Nanobody variants against a Selenomonadaceae sensor histidine kinase

The target is a sensor histidine kinase from Selenomonadaceae, possibly a single domain of it: DEEEVVYRVVQEGITNANRHGHAERQTITITVEQGKIYLLLYDDGEGAPVDAHGRVKEGFGLKHMKVRVGLLHGSVDYESGQAIGTRGFSLNVIIPERKDAEDFERKDR

Starting nanobody, numbered sequentially along the chain: DVQLVESGGGLVQPGGSLRLSCAASESILGFYIVAWYRQGPGEQRELVAVIYPDDTIEYADSVKGRFTISRDNAKNMVYLLMSNLRPEDTAVYYCNRGYNGPWGQGTQVTVSS

Predicted complex (target, then binder):
């Protein structure tokens, strides 16, 4: 369900900030708008490591998150400052609360 | 797969101003880590300014006080306002985000009397 996935996303974000980043601060924002749950997790650490093409090297946690979020018809977008030679890691996740009941909503306010 | 496109470069006299734009191809509700870089002739690409999702901003010492980075999320735009330009600011300017896509073509800024 949505609550369990939200919990897992937050848990993974905290783990990444600690394991990879040595972050001093982490910002976690959870917003429910127009039938969707928006999760923004940002930490000011060193960022996730990237491969030779500058892409984030996905560990099991990120891969599992993408599957879990995808089963709920959500989306996962993440960025590492290392891909562009700076710091930070940003994770943006969108999860529909009830896809069939709220599919007429547009991403606009 | 958000694409970033630089624009706004040109020829300007010393002391002049230019505003560079970094346009995103898709609307996304979250913030990105977005940075401006520049590369002069025969030089390595260097970081100029960064804006982070918590609205923290960092500048290279060489441009601090003269350049301003900003973001307009409603328009999916990041800007670099360059003031009091000097010949040593001549470079190709690039924007990029923490997503690992290839660098774009950039936008040329030339400061010459």

All structures and outcomes here are predicted by computer, and none has been checked by experiment.

1. Q: What does R97Y, in the binder's CDR3, do to the starting design? A: It ranks lower, so the starting design remains the current lead. Arg97 forms salt bridges with Asp77 and Glu79 on a target strand, while the tyrosine variant cannot be placed reliably. A neutral ring is probably a poor substitute for a positive charge beside these acids.

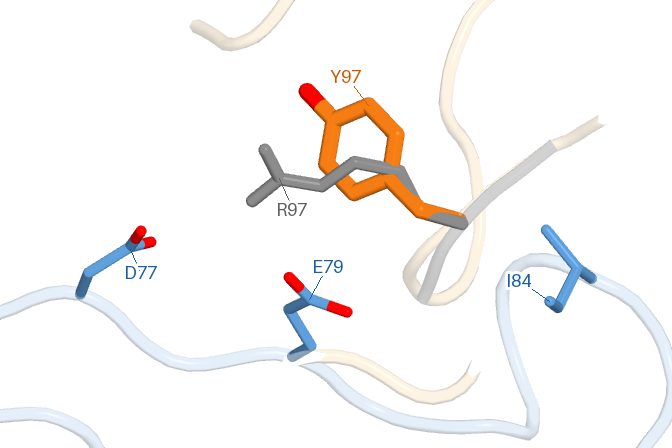
R97Y near target Asp77, Glu79 and Ile84, with the old side chain in gray, the new one in orange and target residues in blue. These views use one predicted model apiece and draw its polar contacts as dashes; the text counts only contacts that most of the models share.

2. Q: How does Y52V, in CDR2, fare? A: It underperforms in silico and is dropped. The binder's Tyr52 rests against target Tyr42 and Arg87 and hydrogen-bonds to Thr86. With valine, the binding mode is uncertain. Its short, branched side chain likely cannot cover the surface that the ring spans between strand and loop.

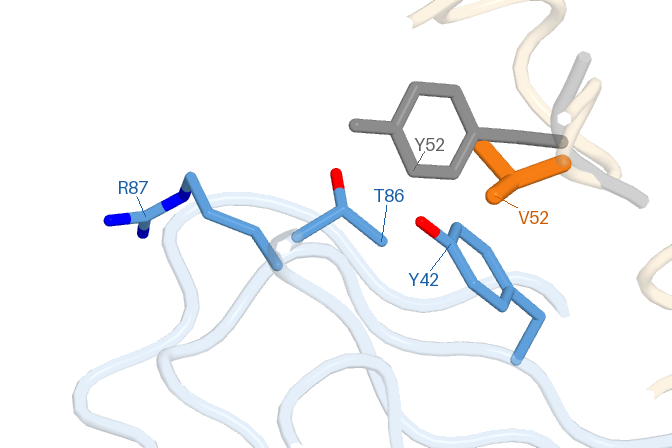
Y52V beside target Tyr42, Thr86 and Arg87.

3. Q: What follows from I33W, in CDR1? A: The variant ranks higher and becomes the current lead. Ile33 touches target Tyr42 and Gly88, and its backbone hydrogen-bonds to Glu79. Tryptophan gives up that bond but extends across Glu79, Ser80 and Gly81. Nearby, binder Phe31 gains contact with target Tyr38, Leu39 and Asn92 while losing its backbone bond to Ser90, and binder Tyr32 leaves Asp77 and Glu79. The benefit may come from this rearrangement as much as from the larger ring.

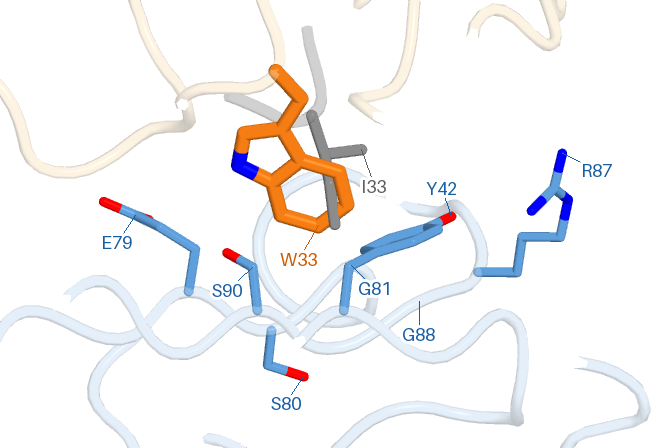
I33W among target Tyr42, Glu79, Ser80, Gly81 and Gly88.

4. Q: How does D54Y, in CDR2, compare with the current lead? A: It ranks lower and is not kept. Asp54 lies against target Tyr42 and, in this lead, forms a salt bridge with Arg25. Tyrosine touches Thr27 instead, and the binder shifts, costing its Phe31 the contacts with target Leu39, Leu40 and Asn92. New interactions, including a salt bridge from binder Glu26 to target Lys36, apparently do not compensate.

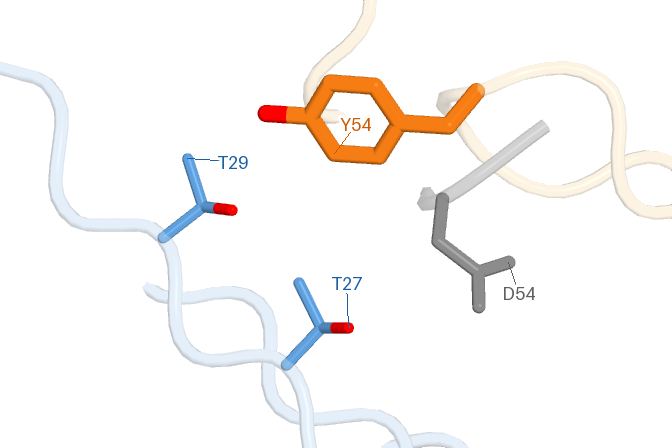
D54Y near target Thr27 and Thr29.

5. Q: What is the effect of F31M, in CDR1? A: The variant ranks about level, and the current lead keeps Phe31. Methionine preserves the contacts with target Tyr38, Leu39 and Leu40 and the backbone hydrogen bond to Asn92, though it no longer nestles against Asn92 or Ile94. This patch of strands seems to accept a flexible hydrophobic chain in place of a ring.

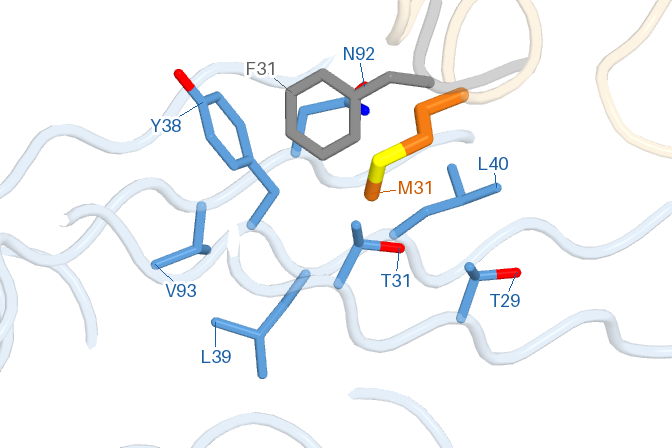
F31M beside target Tyr38, Leu39, Leu40 and Asn92.

6. Q: What happens when Y32D in CDR1 joins Y99F and N100L in CDR3? A: The combination underperforms badly in silico and is discarded. In the current lead, Tyr32 touches target Asn92, Tyr99 lies against Ala83 and Ile84, and both Asn100 and the backbone of Tyr99 hydrogen-bond to Glu79. The variant has no dependable placement. Leucine lacks asparagine's polar amide and aspartate lacks tyrosine's ring, but the substitutions cannot be judged separately.

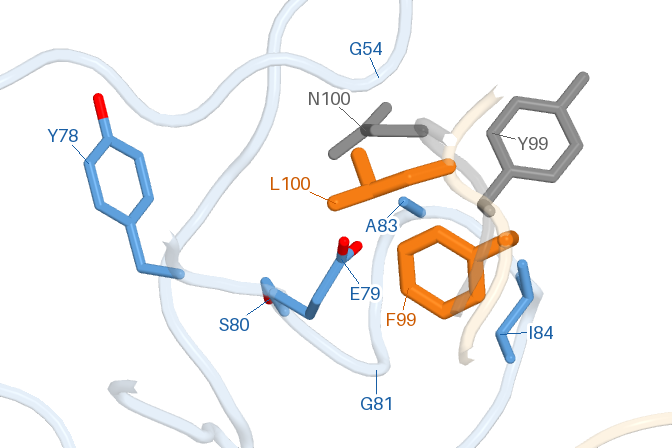
Y99F and N100L near target Glu79, Ala83 and Ile84.

7. Q: Where does Y52F, in CDR2, rank? A: Higher, and it takes over as the current lead, carrying Trp33 along. Removing the hydroxyl ends the hydrogen bonds to target Thr86 and the Arg87 backbone, yet phenylalanine sits against Tyr42, Thr86 and Arg87. Together with the valine result, this suggests that the ring is what matters. The hydroxyl's bonds may not repay the cost of stripping water from it.

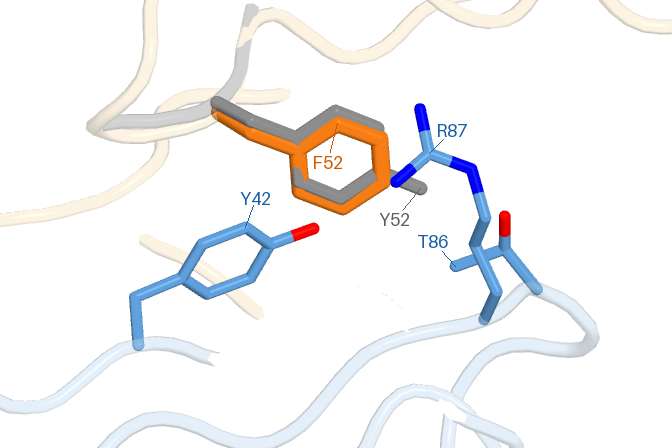
Y52F with target Tyr42, Thr86 and Arg87.

8. Q: What does R97D, in CDR3, do? A: It ranks far lower, leaving the current lead unchanged. Arg97 pairs with target Asp77, whereas the aspartate variant yields no trustworthy binding mode. Reversing the charge would replace attraction with repulsion. Since neutral tyrosine also ranks lower, the position appears to favor a positive side chain.

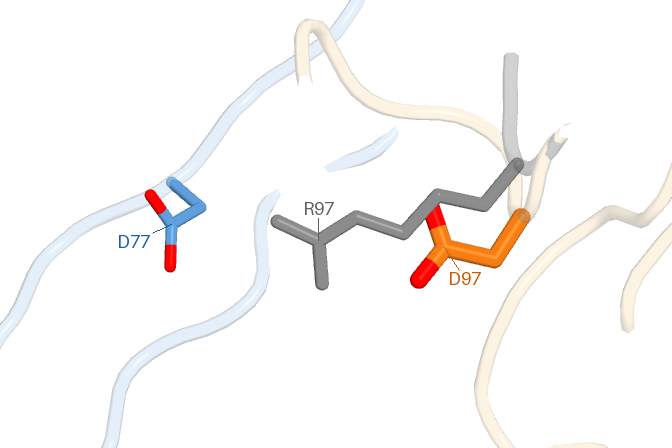
R97D and target Asp77.

9. Q: How do F31A in CDR1 and G98D and Y99F in CDR3 perform together? A: They underperform by a wide margin in silico, and none is retained. The variant's position on the target is unresolved. Alanine removes most of the side chain that covers target Tyr38, Leu39 and Leu40. Aspartate adds a negative charge where Gly98 only grazes target Glu79, and phenylalanine removes the hydroxyl of Tyr99, which lies against target Ile84. Lost hydrophobic contact and repulsion are both plausible, but neither is isolated.

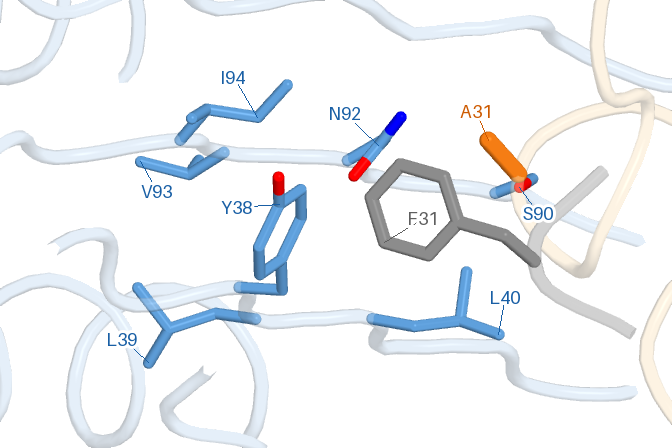
F31A beside target Tyr38, Leu39, Leu40 and Asn92.

10. Q: What comes of F31M in CDR1 with D54G and T56R in CDR2? A: This variant ranks lower and is set aside. Met31 holds the same target contacts as before, while Gly54 loses the contact with Tyr42. Thr56 hydrogen-bonds to target Arg87. Its arginine replacement bonds to Tyr42, Thr86 and the Arg87 backbone, but brings two positive charges close together, and binder Phe52 loses touch with target Thr86. Because F31M alone makes little difference in an earlier lead, the CDR2 pair is the likelier cause.

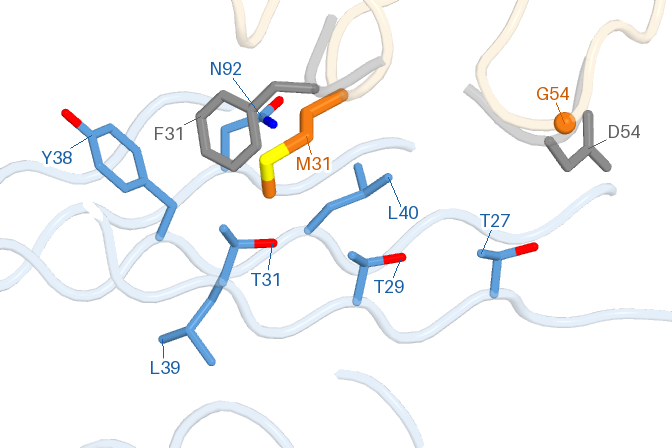
F31M and D54G, with target Thr27, Tyr38, Leu39, Leu40 and Asn92.

11. Q: How does L29D, in CDR1, turn out? A: It ranks much lower and is not adopted. Neither leucine nor aspartate keeps a lasting contact with the target, so direct interactions do not explain the result. Binder Phe31, however, moves from target Tyr38, Leu39 and Asn92 toward Thr27, Leu41 and Tyr42. Leu29 may support the shape of CDR1 in a way that a charged residue cannot.

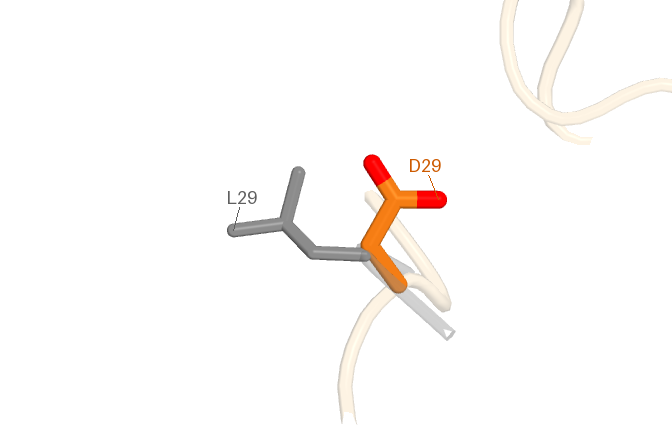
L29D, with no target residue near enough to be drawn.

12. Q: What does F52E, in CDR2, bring? A: It underperforms sharply in silico, so Phe52 stays. The ring contacts target Tyr42, Thr86 and Arg87, and the glutamate variant cannot be positioned with confidence. Although an acid could in principle pair with Arg87, this site seems to need a broad, flat surface more than a complementary charge.

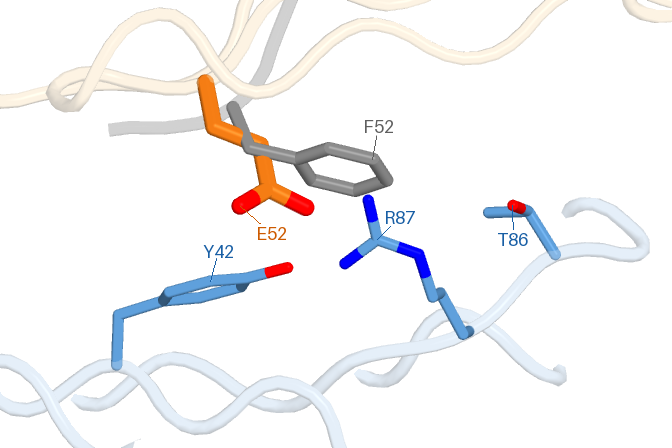
F52E near target Tyr42, Thr86 and Arg87.

13. Q: What is the result of Y99W, in CDR3? A: The ranking is essentially unchanged, and the current lead keeps Tyr99. Both residues lean on Ile84 in a target helix and hydrogen-bond to Glu79 through the backbone. The larger ring appears to fit, but it finds no additional partner.

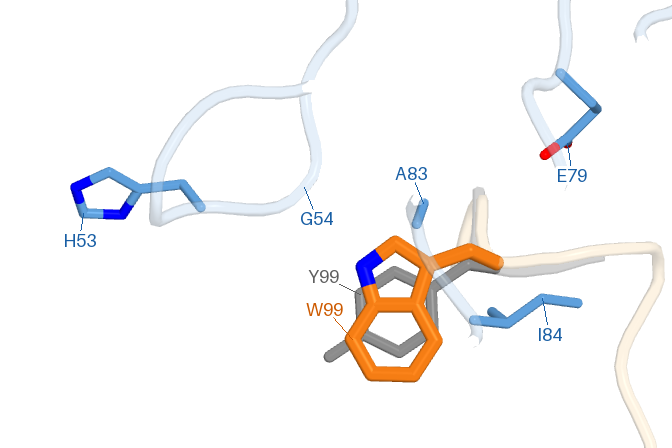
Y99W near target Glu79, Ala83 and Ile84.

14. Q: How do F31M and W33Y in CDR1 fare alongside N100D in CDR3? A: The set ranks far lower and is dropped, with no reliable complex predicted. In the current lead, Trp33 spans target Glu79, Ser80, Gly81 and Gly88 and hydrogen-bonds to Ser90. Asn100 bonds to target Glu79 and the Tyr78 backbone. Aspartate cannot donate such bonds and could repel Glu79. F31M is tolerated alone, which points toward the other two substitutions without separating them.

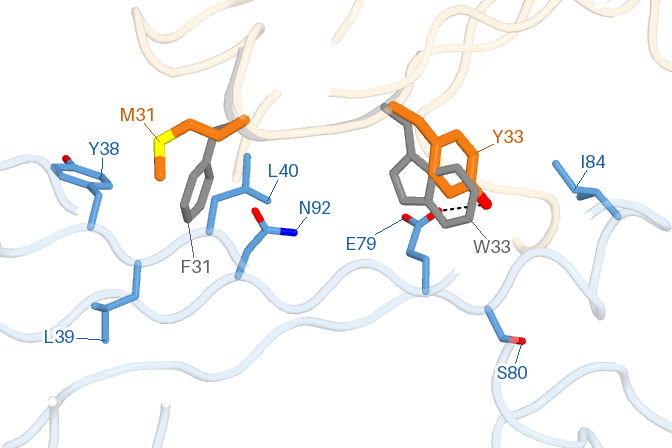
W33Y and F31M with target Tyr38, Leu40, Glu79, Ser80 and Asn92.

15. Q: What about Y32I in CDR1, D54L in CDR2 and N100R in CDR3? A: Together they underperform heavily in silico and are not carried forward. They replace the binder residues that meet target Asn92, Tyr42 and Glu79, respectively, and the new binding mode is uncertain. Arginine might seem suited to Glu79, but with all three loops altered, its own effect cannot be read.

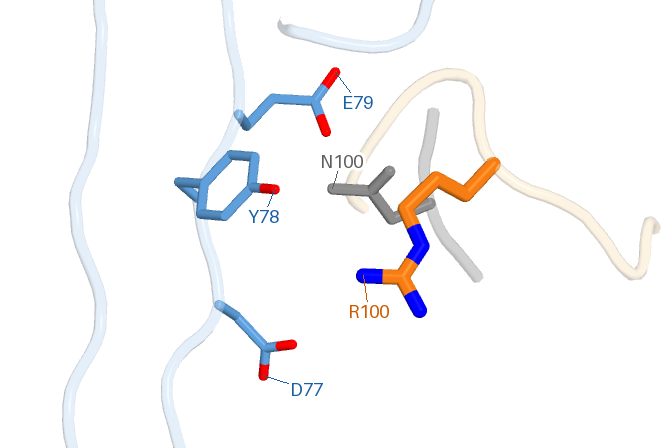
N100R near target Asp77, Tyr78 and Glu79.

16. Q: How does Y32W, in CDR1, compare? A: It ranks far below the current lead, which keeps Tyr32. Like tyrosine, tryptophan touches target Asn92, and binder Glu58 gains a hydrogen bond to target Thr86. But the neighboring Phe31 loses its hold on target Leu39 and Asn92, including the backbone hydrogen bond. The bulkier ring may prevent CDR1 from seating against the strands.

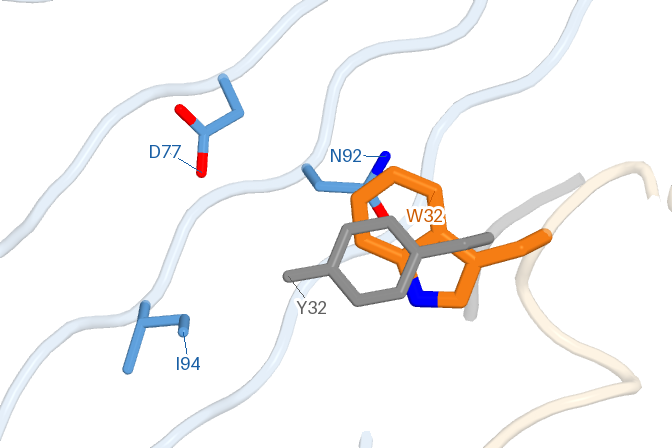
Y32W beside target Asp77, Asn92 and Ile94.

17. Q: What happens with I28K and W33I in CDR1 plus G98S in CDR3? A: The variant strongly outperforms the current lead in silico and replaces it. Where Ile28 has no lasting contact, lysine forms a salt bridge with target Glu33 and lies along Tyr38. Ser98 hydrogen-bonds to target Glu79, which glycine only brushes. The restored Ile33 touches Tyr42, giving up tryptophan's wider footprint. Elsewhere, binder Phe31 trades close contact with target Asn92 and Ile94 for Thr29, and Tyr99 loses its backbone bond to Glu79. Binder Glu58 bonds to target Thr86, while Asp54 approaches the like-charged Asp44. The new partners for the target's glutamates may explain the gain, but no substitution can be credited alone.

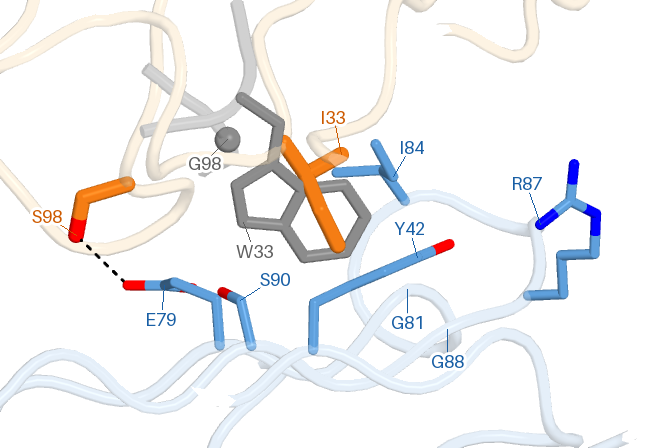
W33I and G98S near target Tyr42, Glu79, Gly81, Gly88 and Ser90.

18. Q: What does F52D, in CDR2, do? A: It ranks much lower, and Phe52 is retained. Without the ring against target Tyr42, Thr86 and Arg87, no convincing placement emerges. A short, charged side chain probably cannot cover this surface, consistent with the valine and glutamate results.

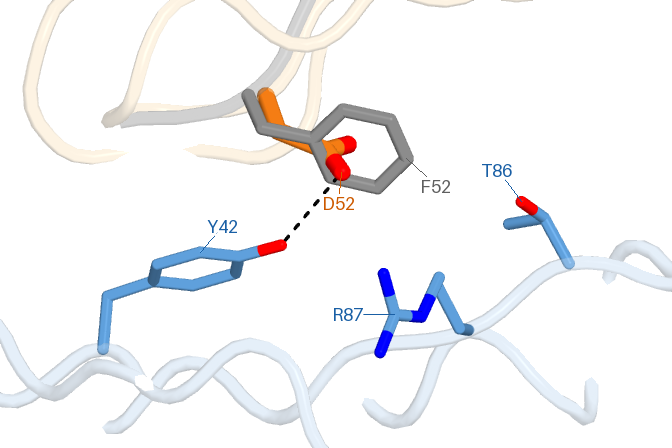
F52D beside target Tyr42, Thr86 and Arg87.

The best design overall is variant 17, which ranks far higher than the start and has a confidently predicted interface. It carries I28K, Y52F and G98S, with position 33 back at isoleucine.

Final sequence: DVQLVESGGGLVQPGGSLRLSCAASESKLGFYIVAWYRQGPGEQRELVAVIFPDDTIEYADSVKGRFTISRDNAKNMVYLLMSNLRPEDTAVYYCNRSYNGPWGQGTQVTVSS

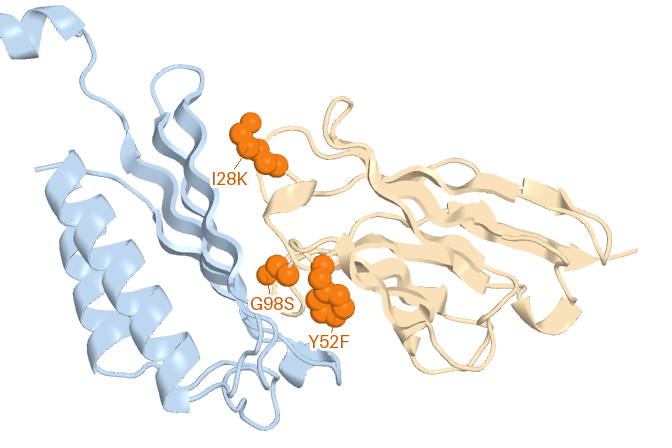
The whole final complex, with the target in pale blue, the binder in pale orange and side chains that differ from the start as orange spheres.

For this target, the predictions favor an aromatic ring at binder position 52, preferably phenylalanine, against target Tyr42, Thr86 and Arg87. They also favor a sizeable hydrophobic residue at 31, phenylalanine or methionine, over target Tyr38, Leu39 and Leu40. Position 99 accepts tyrosine or tryptophan against target Ile84. At 33, tryptophan helps in one setting, but the best design uses isoleucine.

Around these contacts, the predictions favor positive charges and hydrogen-bond donors facing the target's acids. Binder Arg97 opposite Asp77 has the clearest support. Lys28 opposite Glu33 and Ser98 opposite Glu79 are supported only as part of a combination. Binder Thr56 and Glu58 provide polar partners for target Arg87.

The predictions disfavor small or acidic residues at binder position 52, loss of the positive charge at 97, tryptophan at 32 and tyrosine at 54. They also favor keeping Leu29 over an aspartate, since even a residue with no steady target contact may help hold CDR1 in place.